# Minibinder mutations against a Pseudomonas zinc-binding protein

The target was a zinc-binding protein from Pseudomonas.

Target sequence: MHYLLFTFALLLSGATLANEHRSHEHDSLDAHVHGEAQLDVALEGKLLELQLHSPAMNLAGFERAPANAREQARLNAVRDFLTQPEKVFMLAPEAGCALEREAVSSELFGVAAGDEDHLALHDEASEAEPADDHHDIHAYYQFTCAKPQALRSIDLRNLFRQYPGLHELDVQLIGPRGQKGQTLNARNPILQF

Starting binder: MKRKKDLLENIKKFVIRQKKWYKRFGFDDEEFFFKRRRRILIDKLGMSEDEIAEIFRKVESRR

Predicted complex (target, then binder):
């Protein structure tokens, strides 16, 4: 992690020289990835795997234990939406993709409202985020697709419509033509294989 | 500095993230994980056995 931070610090300089890349990580220091999430996609043979990783802020609008029943309900709604991958990902019906495995996880799920005894009580004002994925939401999906050649794209428009706080989705894809990166947003929500 | 070197680094990060996900969700089918990633790296990305071994060694050095 420290070399990733050194890489990001140097890559913030390098992100300045990495022209044409979406500058999704600014030197603003405050929002380590506010508005940004990751999607990793691997298609090999008939097996499609997708892994979504987002800070809770993008989906729930906060990054802490829920303070009340309204915030609990918001976290529950996020979990409920993400457990319906057929709504999250618009896959071509011709590909015949059937869900084999899914899992949705966050340390924020199931936390009682007003439970503040977690890491937030450590008074770590100057220690930014030693383990920031404590407030992240993760989802994993595995499909078997009868006709994977029909998967020319995956449309993520519903994810962006559901969560206006999600501004960018950084996609890394290993698919029929190798590896590629693609940045999606509400105006360009379609991953091309 | 070739684009192949940048590709190798991106692939290392990709596989490391995927292994972290298997661990996070309690998936214990590591043989399936490595067998599938090996097939992808050879068939889709044309990687050599030495490149694959380096990637997997880096992935396994993470606890």

All structures and binding effects described here were computational predictions, not measurements.

## 1. Leu7 to Arg and Phe25 to Trp

In the binder's first helix, Leu7 touched the target's Gln179, while Phe25 lay across its Ala103 to Ser105 and His138 to Tyr140. The variant was predicted to bind about as avidly as the incumbent, the starting design, which stayed. Arg7 still met Gln179, but Trp25 kept only Ala103 and Tyr140 as the pose shifted. New contacts elsewhere may have offset the losses.

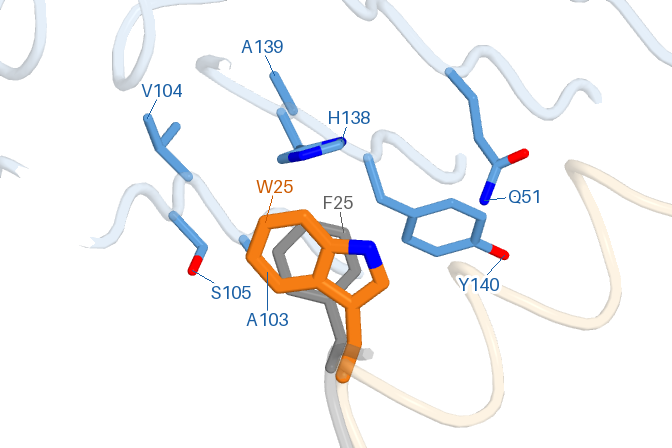
Phe25 to Trp near Ala103 and Tyr140, with the old side chain gray, the new one orange and target residues blue. Dashes in these pictures mark polar contacts in a single prediction; a bond that most other predictions lack is treated as absent in the text.

## 2. Phe27 to Lys

Phe27, in the loop between the binder's helices, rested against the target's Arg101 and Tyr140. With lysine there, predicted binding dropped, and the mutation was discarded. No reliable pose emerged; plausibly, a positive charge beside Arg101 was a poor substitute for a nonpolar ring.

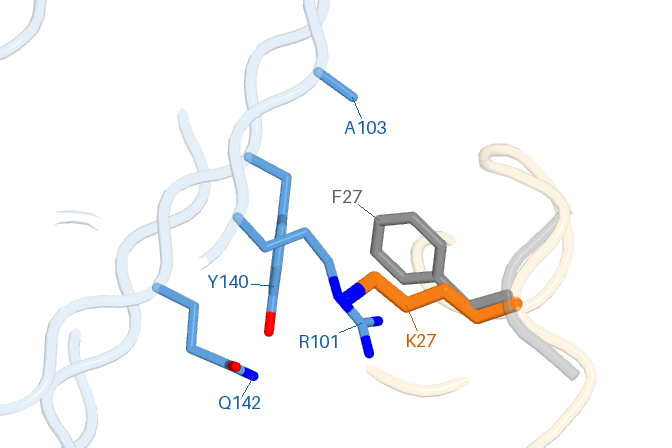
Phe27 to Lys, laid onto the earlier pose, near the target's Arg101 and Tyr140.

## 3. Arg62 to Lys

Arg62, in the binder's tail, had no consistent partner on the target. Computed binding held steady, and the incumbent stood. Lysine kept the charge and likewise found no lasting contact.

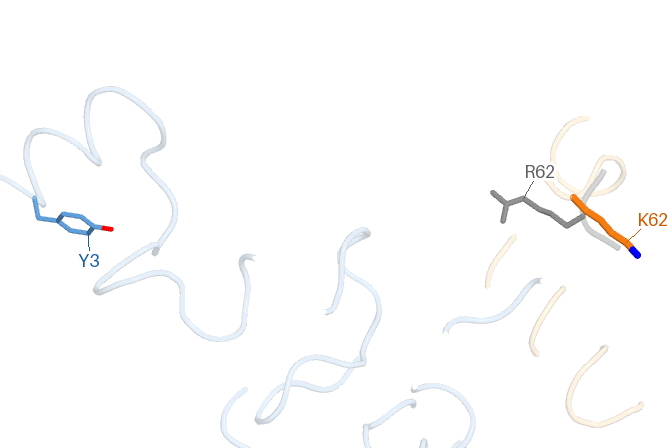
Arg62 to Lys, with the target's Tyr3.

## 4. Phe27 to Met

This mutation removed the binder ring lying against the target's Arg101 and Tyr140. The variant bound as well as the incumbent in the model and was not adopted. Methionine touched both residues, although the binder's salt bridges to Arg101 and Asp133 lapsed. A flexible nonpolar side chain apparently sufficed where lysine had not.

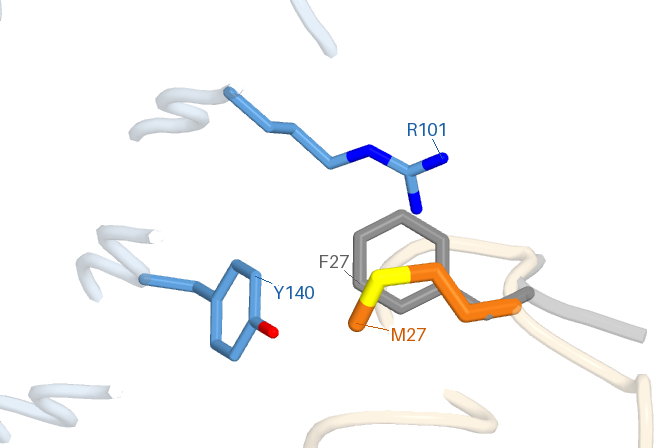
Phe27 to Met near the target's Arg101 and Tyr140, with the old binder laid onto the new pose.

## 5. Arg62 to Glu

Here the charge of the binder's unengaged tail residue was reversed. The predicted interaction was preserved, leaving the incumbent in place. Glu62 also lacked a steady partner, suggesting that charge mattered little here.

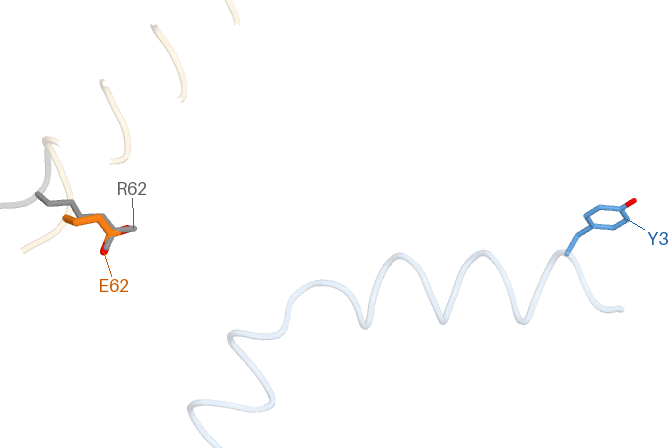
Arg62 to Glu, with the target's Tyr3.

## 6. Trp21 to Pro and Phe27 to Leu

The binder's Trp21 covered the target's Gln51 to His53, His138 and Ala139, while Phe27 met Arg101 and Tyr140. By the model's reckoning this was a weaker binder, and both mutations were dropped. It could not be placed with confidence. Proline, lacking a backbone amide hydrogen, may have disrupted the first helix, though the pairing left the cause uncertain.

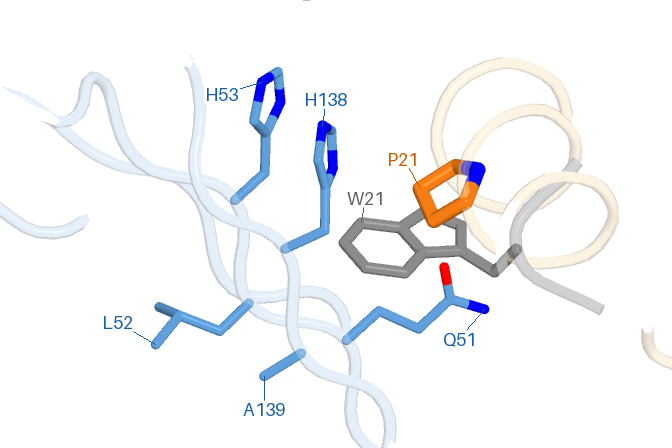
Trp21 to Pro, with the target's Gln51, His53 and His138.

## 7. Phe14 to Trp

Phe14, on the binder's first helix, sat on the target's strands at Asp40, Ala42, Gln172 and Ile174. The variant was expected to bind more avidly and became the incumbent. Trp14 kept all but Ala42, while the binder's Gln18 gained a hydrogen bond to Gln51 and its Arg24 a salt bridge to Glu129. The benefit may thus have been indirect.

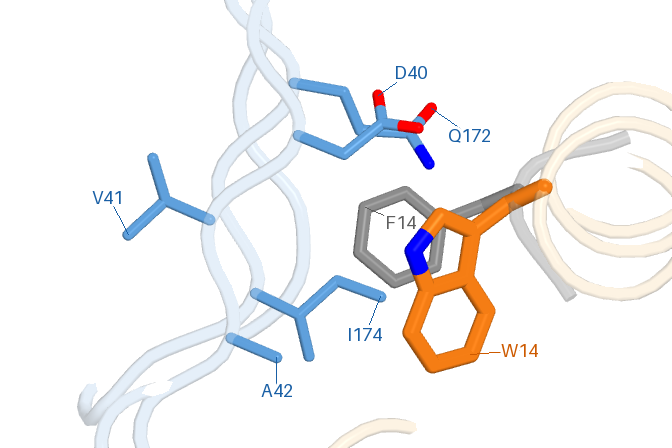
Phe14 to Trp among the target's Asp40, Ala42, Gln172 and Ile174.

## 8. Ile11 to Phe

The binder's Ile11, a turn before Trp14, only grazed the target's Gln172, Ile174 and Gln179. Predicted binding fell sharply, and isoleucine was retained. The variant had no dependable pose, perhaps because the ring crowded the target or the binder's own core.

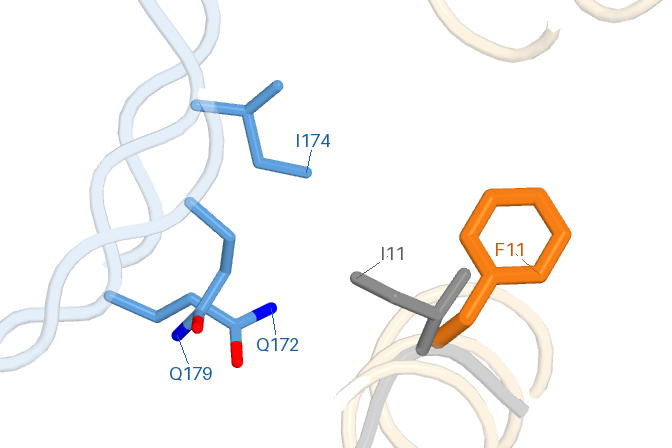
Ile11 to Phe, laid onto the earlier pose, near the target's Gln172, Ile174 and Gln179.

## 9. Lys44 to Asn

Lys44, on the binder's second helix, leaned on the target's Glu44 and Ile174. Computed binding improved, and the mutation was carried forward. Asn44 kept both contacts and hydrogen-bonded to the backbone of the target's Leu43 and Gly175. The short amide seemed well suited to these main-chain groups, outweighing salt bridges lost elsewhere.

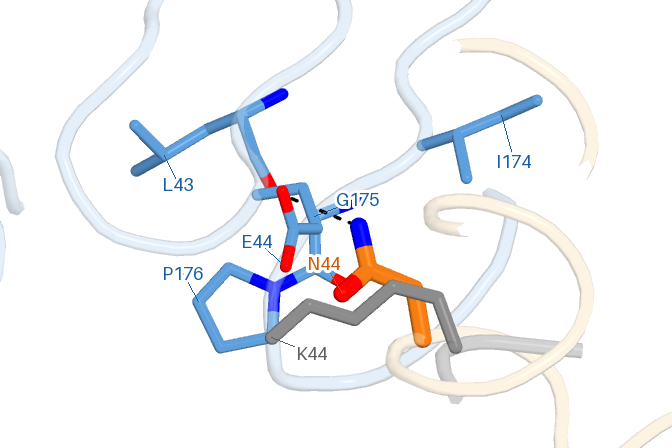
Lys44 to Asn, with the target's Leu43, Glu44, Ile174 and Gly175.

## 10. Trp14 to Phe

This reversion removed the binder's indole from the target's Asp40, Gln172 and Ile174. Next to the incumbent, the variant bound worse in the model, so tryptophan stayed. Phe14 additionally reached Val41 and Ala42, but the binder's Gln18 lost its hydrogen bonds to Asp40 and Gln51. In this setting, those bonds may have mattered more than wider packing.

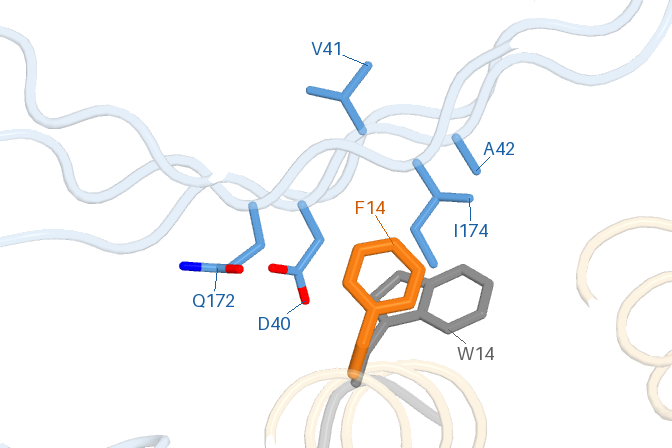
Trp14 to Phe near the target's Asp40, Ala42 and Ile174, with the old binder laid onto the new pose.

## 11. Arg24 to Gln

Arg24, late in the binder's first helix, now touched only the target's His138. With glutamine, the modelled interaction was unchanged, and the incumbent remained. Gln24 kept that packing and added a hydrogen bond to His138, so the charge appeared dispensable.

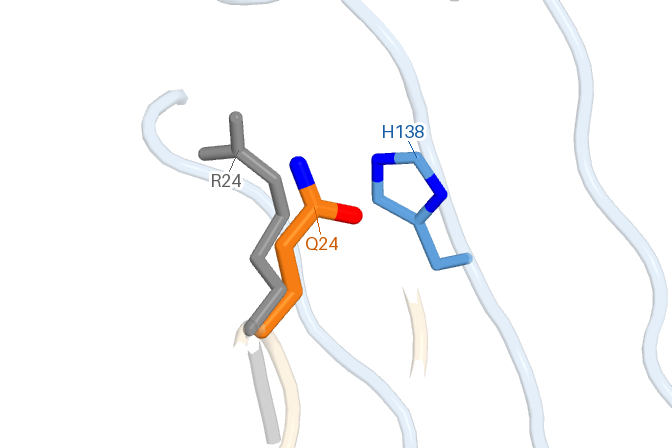
Arg24 to Gln beside the target's His138, with the old binder laid onto the new pose.

## 12. Trp21 to Thr and Arg24 to Leu

The binder's Trp21 lay against the target's His53 and His138, the latter shared with Arg24. The model rated this variant a stronger binder, and it became the incumbent. Thr21 hydrogen-bonded to Gln51 and touched Tyr140, Leu24 stayed on His138, and the binder's Arg17 gained a backbone hydrogen bond with Gln51. Shedding bulk may have let the helix settle closer, but neither mutation could be credited alone.

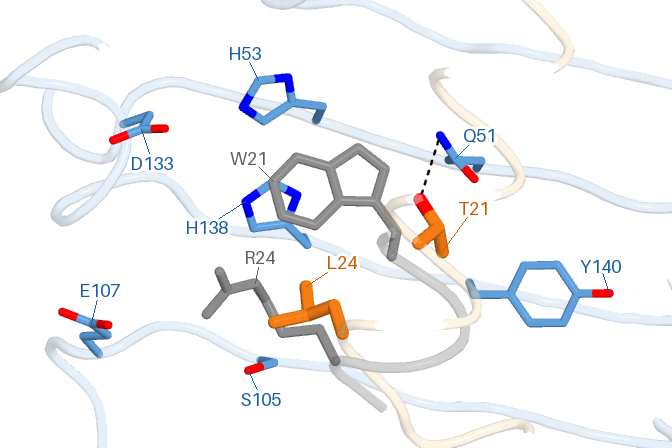
Trp21 to Thr and Arg24 to Leu, with the target's Gln51, His53, His138 and Tyr140.

## 13. Phe27 to Leu

The binder's Phe27 still spanned the target's Arg101 and Tyr140. The variant was likely to bind about as well as the incumbent and was set aside. Leu27 kept only Tyr140, while the neighboring Asp28 formed a salt bridge to Arg101, perhaps compensating. This pointed toward proline as the problem in variant 6, albeit in a different background.

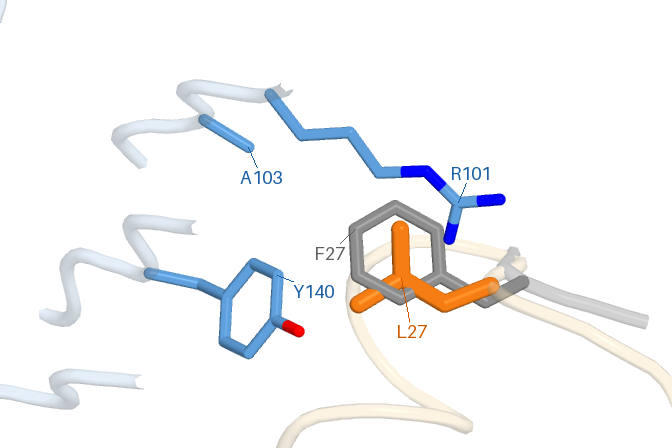
Phe27 to Leu near the target's Arg101 and Tyr140.

## 14. Ile11 to Val and Trp14 to Phe

The binder's Ile11 brushed the target's Ile174 and Gln179, and Trp14 rested on Asp40 and Ile174. Predicted binding rose, and both mutations were kept. Val11 remained peripheral, while Phe14 added Val41, Ala42 and Gln172, although the binder's Gln18 again lost its bond to Gln51. Since the same reversion had scored worse in variant 10, the preferred ring probably depended on its neighbors: Val11, or the newly introduced Thr21 and Leu24.

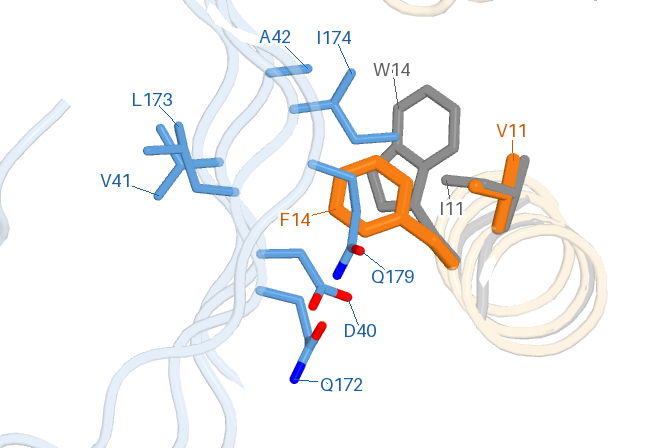
Ile11 to Val and Trp14 to Phe near the target's Ala42, Ile174 and Gln179, with the old binder laid onto the new pose.

## 15. Gln18 to Phe and Phe25 to Tyr

The binder's Gln18 skimmed the target's Ala42, Glu49 and Gln51, while Phe25 covered the patch around Ala103 and Tyr140. Computed binding deteriorated, and the incumbent stood. Phe18 packed broadly and Tyr25 hydrogen-bonded to Ser105 and His138, but the binder's Thr21 lost its packing on Gln51, and Arg36 its bonds to Glu44. Added bulk at either site may have disturbed the fit.

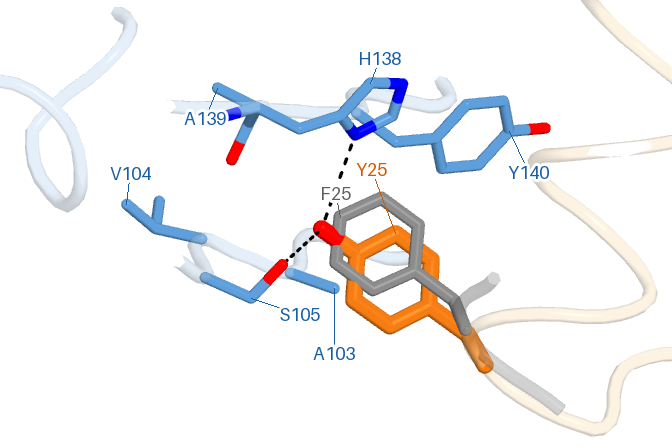
Phe25 to Tyr, with the target's Ser105, His138 and Tyr140.

## What the target wants

The best design, variant 14, carried Ile11 to Val, Trp21 to Thr, Arg24 to Leu and Lys44 to Asn. It was predicted to bind far better than the start, with a confident interface.

Final binder: MKRKKDLLENVKKFVIRQKKTYKLFGFDDEEFFFKRRRRILIDNLGMSEDEIAEIFRKVESRR

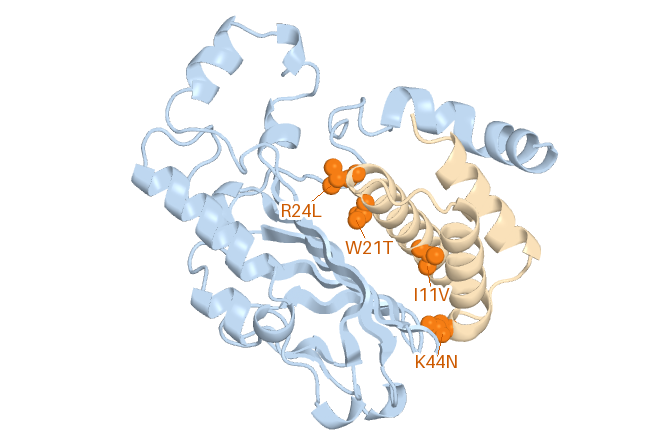
The final complex, with the target pale blue, the binder pale orange and side chains differing from the start as orange spheres.

The predictions favored nonpolar cover for the target's strands: an aromatic ring at binder position 14 over Asp40 and Ile174, Phe25 between Ala103 and Tyr140, and Phe, Met or Leu at 27. Short polar side chains supplied hydrogen bonds, Asn44 to the target's backbone and Thr21, adopted together with Leu24, to Gln51. The binder's Arg17, Arg36 and Arg37 paired with the target's Asp40, Glu44 and Glu49, though none was varied.

The predictions disfavored a bulky ring at binder position 11, lysine at 27, Phe18 combined with Tyr25, and probably proline at 21. Extra contacts alone did not ensure better predicted binding.